The starting design was a nanobody that sat against a TfoX domain protein from Hyphomicrobiales using all three CDR loops. All structures and effects on binding were computed rather than measured, and may be mistaken.

Target sequence: MDEDTIADLFSAFGPVRTRRMFGGRGLYADGLMFAIEVGGTLYLKADADHAALLESRGSVPFSYLAKGAVRTMTGFWSVPEAALDDGDDLAVLARRSLALARAAAAQKPVKKTAARPKKKTPRG

Starting design: QVQLVESGGGLVQAGGSLRLSCAASGSISGILMMGWYRQAPGKQRELVAAILHHGMKHYADSVKGRFTISRGNAKNTVYLQMNSLSVEDTAVYYCAAFTLDPSYKSRDPNEADYWGQGTQVTVSS

Predicted complex (target, then binder):
């Protein structure tokens, strides 16, 4: 999936940057990874509640074959097919994934500059 | 809930080619991986090729460069193009599908949730 296709898909969500990783690429908004792309398939960052919503719409977790076993990453779930054709639907799902990424980053040690973060959403 | 129907097996001369097809039907939205396995007489069933939901492909070393797994546009059909066949490729070929099992974090690749009935590939010298 090329950069222009990703930008078009997320046009209602906002600007997206990509970085190569893990045999694919990470999708970033506001400096936070909210999704991954592998082989032309998009997976959104999800907690248990977001994953349940995505599963109800036909999504599956990212999976891979390693050490003779089929494994899953339950923190990343595919974009439902209907959302790939509906930029507003995709934007709602992606904003929830970004909020989770923001909450997770707020839970990490942030004492690099001695500045006090003024963030309100510590969980994701 | 998922049915797998293979086609395309048969008799072929060494050096020849065959294309296997596997059509999945039923509750296919939950498929994480589809693959081709083979079992020769007196041998254990082995994974030949697999394609995951995101489209990444895996091959047994014995078939790399000769076999290609692919998926149809609707993602309910997988194909195995088999080129440069030799007598060692003679086996029953099975289509398999893995679906999400929330009770387990990892799955034995020989314990697919669904299997086709198998199609015979025979390579003559």

With each chain numbered sequentially, CDR1 placed Leu32 against target Val60 and Pro61, and Met33 against target Val70. In CDR2, His53 and His54 formed hydrogen bonds with target Tyr43 and the Ser63 backbone, respectively, while Leu52, Met56 and His58 added packing. CDR3 set Phe98, Leu100 and Pro109 against the target, and the backbone of its Arg107 paired with that of target Val70.

In round 1, mutating binder leucine 52 to tyrosine was predicted to make binding far looser. Leu52 had rested on target Ser63 and Tyr64, and the variant could not be placed reliably. The larger, rigid ring may not have fitted there. The starting design remained the running best.

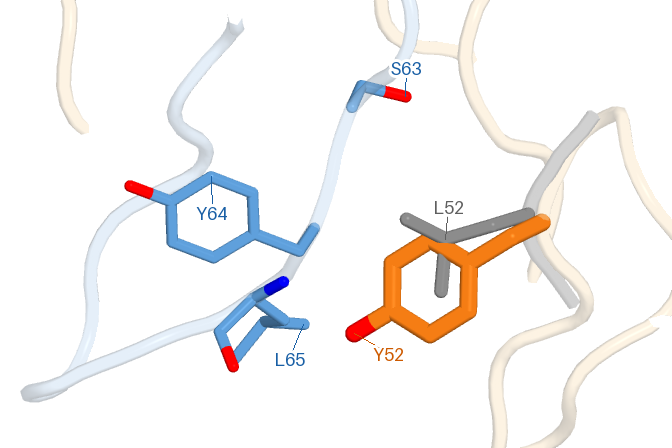
Leucine 52 to tyrosine, overlaid on the earlier pose near target Ser63, Tyr64 and Leu65, with the old side chain gray, the new one orange and target residues blue. Each close-up shows one of several predicted models, with close polar atoms joined by dashes; the text goes by what most predictions agree on, which may be fewer bonds.

When round 2 changed binder leucine 100 to valine, predicted binding improved greatly. This CDR3 residue moved its packing from target Pro61 and Trp77 to Val60 and Pro61. The shorter, beta-branched side chain probably fitted this nonpolar patch more closely. The mutation was carried forward.

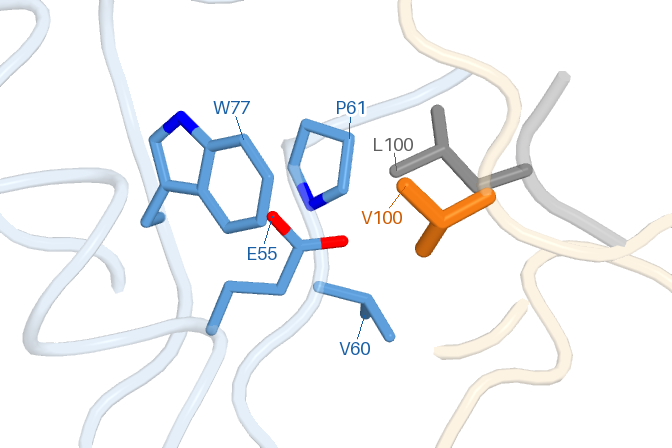
Leucine 100 to valine, with target Glu55, Val60, Pro61 and Trp77.

Predicted affinity for binder proline 109 to serine, in round 3, was severely compromised. Pro109 in CDR3 had lain against target Gly68, whereas serine only grazed Gly68, Ala69 and Val70. The backbone hydrogen bond from binder Arg107 to target Val70 disappeared, and new contacts from binder Leu32, Met33 and Tyr104 did not compensate. A small, polar, more flexible residue may have unsettled the loop, and the mutation was dropped.

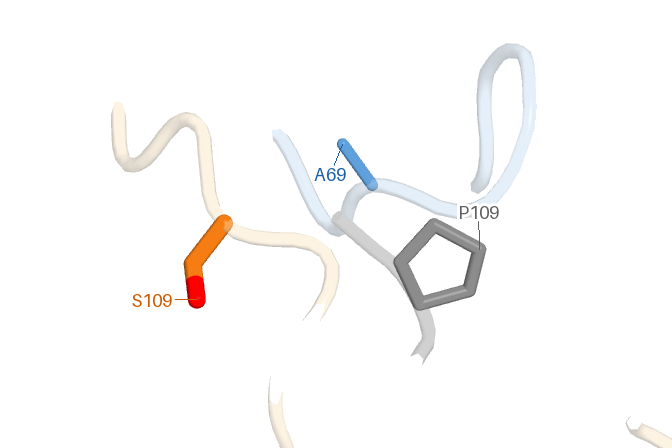
Proline 109 to serine beside target Ala69, with the old binder overlaid on the new pose.

Round 4 changed binder tyrosine 104 to threonine and proline 109 to histidine, and the variant was predicted to bind more loosely. Tyr104 had brushed target Thr72 and Pro109 had met Gly68, but neither replacement kept a consistent contact. As in round 3, binder Leu32 and Met33 gained packing while Arg107 lost its backbone bond. This implicated position 109 without isolating it. Neither mutation was kept.

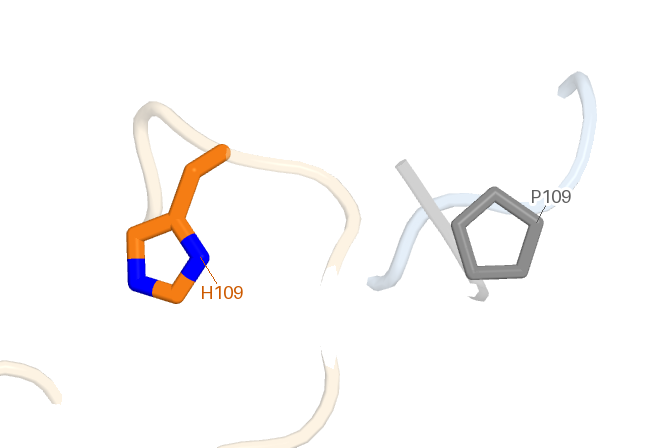
Proline 109 to histidine, with the old binder overlaid on the new pose and no target residue near enough to draw.

With binder phenylalanine 98 to leucine and arginine 107 to asparagine introduced in round 5, modelled binding weakened sharply. Both original CDR3 residues had engaged target Val70, Phe98 by packing and Arg107 through its backbone. The variant had no dependable pose and was discarded. Losing the ring or altering the loop's shape could each have loosened the hold on Val70.

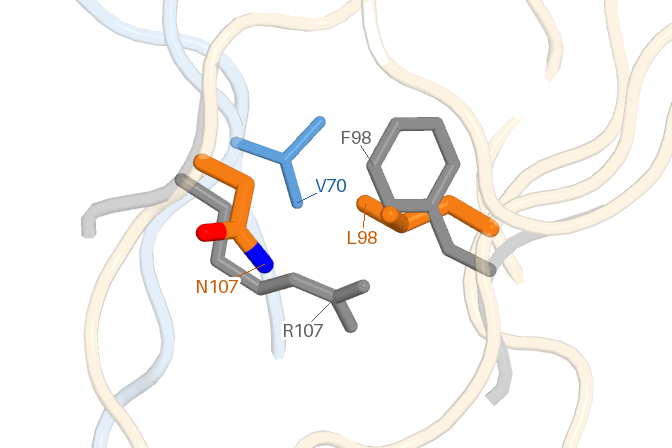
Arginine 107 to asparagine and phenylalanine 98 to leucine, with target Val70.

In round 6, binder lysine 105 to glutamine and serine 106 to leucine left computed affinity greatly reduced. In CDR3, Lys105 had shared a backbone hydrogen bond with target Thr72, and Ser106 had skimmed target Ala69, Val70 and Arg71. No convincing arrangement emerged for the variant, and the old contacts did not explain the loss. The running best was unchanged.

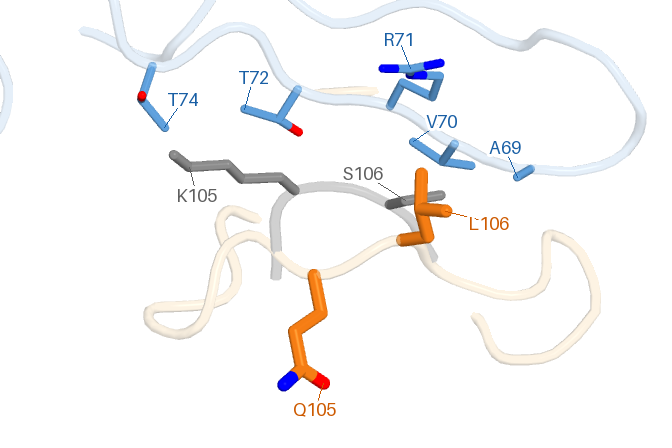
Serine 106 to leucine and lysine 105 to glutamine, with target Ala69 through Thr72 and Thr74.

Round 7 combined binder leucine 32 to serine with histidine 54 to tryptophan, giving much looser predicted binding. Ser32 gave up leucine's packing against target Val60 and Pro61 and scarcely reached Ser63. Trp54 retained histidine's contacts with target Val38, Tyr43, Phe62 and the Ser63 backbone and added Thr41, but binder His53 stopped packing against Tyr43. Lost nonpolar cover or crowding in CDR2 may have outweighed the gains, which included binder Met33 meeting target Leu65. Both mutations were dropped.

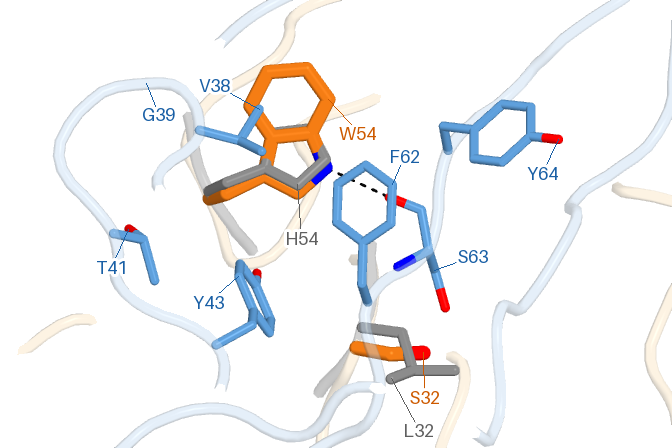
Histidine 54 to tryptophan and leucine 32 to serine, with target residues including Val38, Thr41, Tyr43, Phe62 and Ser63.

When round 8 introduced binder histidine 53 to tyrosine and histidine 54 to aspartate, binding was expected to weaken greatly. The histidines had supplied both packing and hydrogen bonds around target Tyr43, and the variant's position was uncertain. A longer ring might have crowded the site, or a negative charge might have been costly to bury beside target Val38 and Phe62. Both histidines stayed.

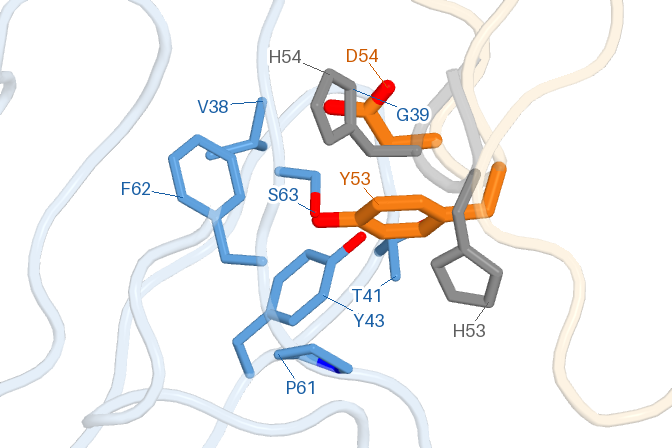
Histidine 53 to tyrosine and histidine 54 to aspartate, overlaid on the earlier pose near target Val38, Tyr43, Phe62 and Ser63.

Predicted affinity for binder leucine 32 to alanine with arginine 107 to valine, in round 9, was heavily compromised. Leu32 had covered target Val60 and Pro61, and Arg107 had bonded to the Val70 backbone. Alanine may have been too short, or valine may have distorted CDR3, but without a reliable pose neither explanation could be checked. The pair was set aside.

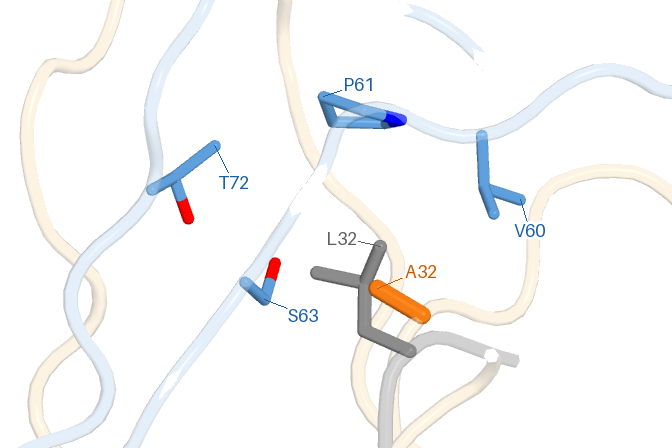
Leucine 32 to alanine, with target Val60, Pro61, Ser63 and Thr72.

Round 10 changed binder lysine 105 to leucine and proline 109 to valine, and the variant was predicted to bind more tightly. Leu105 preserved the backbone bond to target Thr72. Val109 kept proline's packing against target Gly68, reached Leu65 and formed a backbone hydrogen bond with Gly68. Unlike proline, valine has a backbone NH to donate, and its nonpolar side chain suits a leucine neighbour. These features plausibly helped, although the mutations were not tested separately. Both entered the running best.

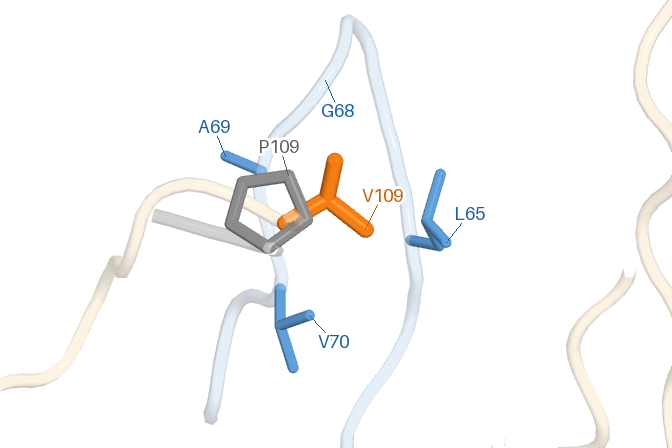
Proline 109 to valine, with target Leu65, Gly68, Ala69 and Val70.

Once binder histidine 53 to asparagine was introduced in round 11, modelled binding weakened. His53 had hydrogen-bonded to target Tyr43 and packed against it and Val60, whereas asparagine made only glancing contact. Binder Leu32 also lost its packing with target Pro61, as did binder His54 with target Thr41. The amide apparently could not match the ring's reach and surface, and histidine was retained.

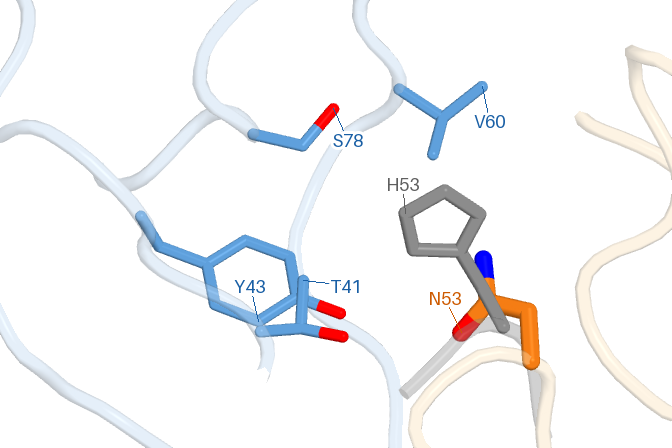
Histidine 53 to asparagine, with target Thr41, Tyr43, Val60 and Ser78.

In round 12, binder isoleucine 31 to leucine and histidine 53 to tryptophan sharply lowered computed affinity. Position 31 in CDR1 only brushed target Val60 with either side chain. Trp53 still lay against Val60 but lost both the hydrogen bond and the packing with target Tyr43, and binder Met56 came away from target Val38. The bulky indole seemed the likelier cause, though it was not tested alone. Neither mutation advanced.

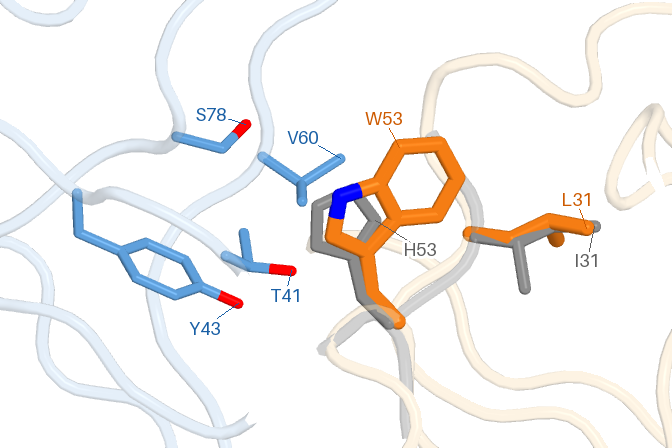
Histidine 53 to tryptophan and isoleucine 31 to leucine, with target Thr41, Tyr43, Val60 and Ser78.

Round 13 paired binder methionine 56 to isoleucine with proline 102 to leucine, giving tighter predicted binding. Ile56 in CDR2 rested on target Val38, as methionine had. In CDR3, Pro102 had made no lasting contact, but Leu102 reached target Trp77, the residue that binder position 100 had left in round 2. Covering that aromatic surface may have contributed, as may the less flexible isoleucine, even though binder Leu52 lost its packing with target Ser63. Both mutations were carried forward.

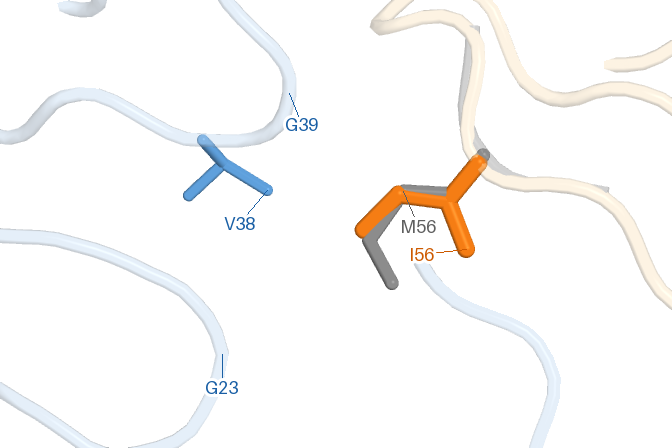
Methionine 56 to isoleucine, with target Gly23, Val38 and Gly39.

When round 14 introduced binder leucine 32 to serine and arginine 107 to leucine, predicted binding weakened greatly. Leu32 had been lying against target Val60, Pro61 and Ser63, and Arg107 had held the Val70 backbone. The variant could not be positioned with any certainty and was discarded. The result echoed earlier losses involving these positions, but neither had been mutated alone.

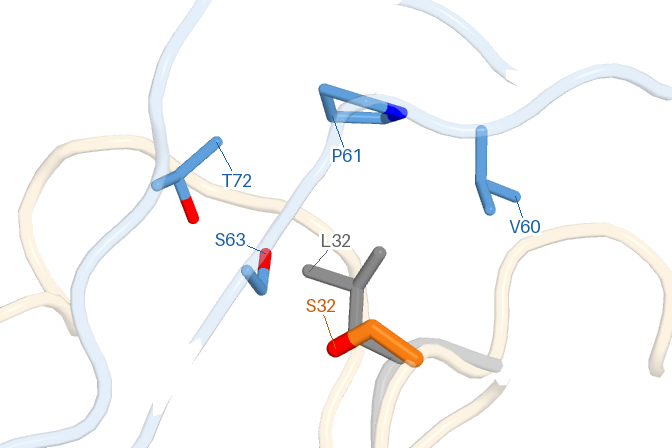
Leucine 32 to serine, overlaid on the earlier pose near target Val60, Pro61, Ser63 and Thr72.

Predicted affinity for binder leucine 105 to proline with serine 106 to isoleucine, in round 15, was essentially unaltered. Pro105 kept the backbone bond to target Thr72 but lacked the packing that Leu105 by then made with Thr72 and Thr74. Ile106 settled against target Arg71, which serine had only skimmed, while a salt bridge between binder framework Lys75 and target Glu81 was lost. Gains and losses may have cancelled, and the running best stood.

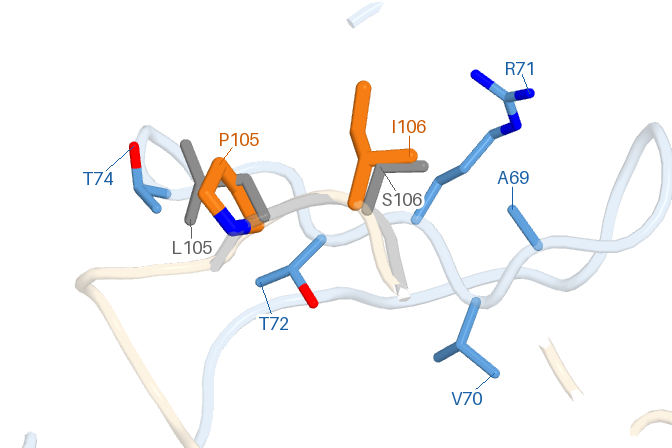
Leucine 105 to proline and serine 106 to isoleucine, with target Ala69 through Thr72 and Thr74.

The best design overall came from round 13. It carried methionine 56 to isoleucine, leucine 100 to valine, proline 102 to leucine, lysine 105 to leucine and proline 109 to valine. Its modelled interface was well defined, and it was predicted to bind far better than the starting design.

Final design: QVQLVESGGGLVQAGGSLRLSCAASGSISGILMMGWYRQAPGKQRELVAAILHHGIKHYADSVKGRFTISRGNAKNTVYLQMNSLSVEDTAVYYCAAFTVDLSYLSRDVNEADYWGQGTQVTVSS

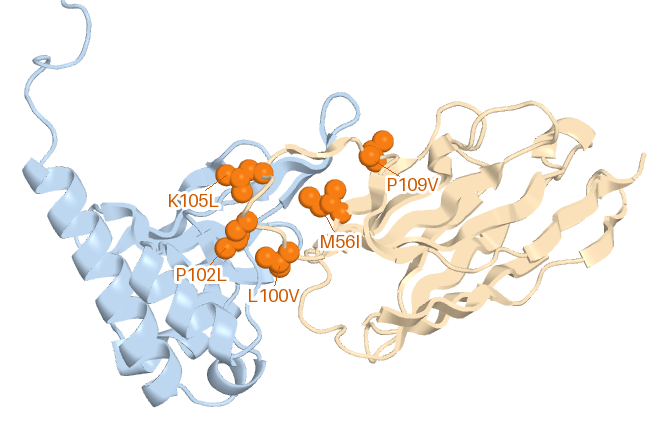
The whole final complex, with the target pale blue, the binder pale orange and side chains that differ from the start as orange spheres.

Taken together, the predictions favored a CDR3 that paired its backbone with the target and placed medium-sized nonpolar side chains nearby. Binder positions 105, 107 and 109 hydrogen-bonded to the backbone of target Thr72, Val70 and Gly68, respectively. Binder Val100 against target Val60 and Pro61 was the only gain isolated to a single mutation. Binder Val109 by target Leu65, Leu105 by Thr72 and Thr74, Leu102 on Trp77 and Ile56 on Val38 were each favored as part of a pair.

The predictions also favored keeping binder Leu52 against target Tyr64, and His53 as a compact, hydrogen-bonding ring beside target Tyr43. Support for retaining binder Leu32, His54, Phe98 and Arg107 came only from paired mutations. The clearest changes to avoid in the binder were tyrosine at 52, asparagine at 53 and serine at 109. With less certainty, the predictions also disfavored larger rings at 53, small side chains at 32 and changes that broke the backbone pairing with target Val70.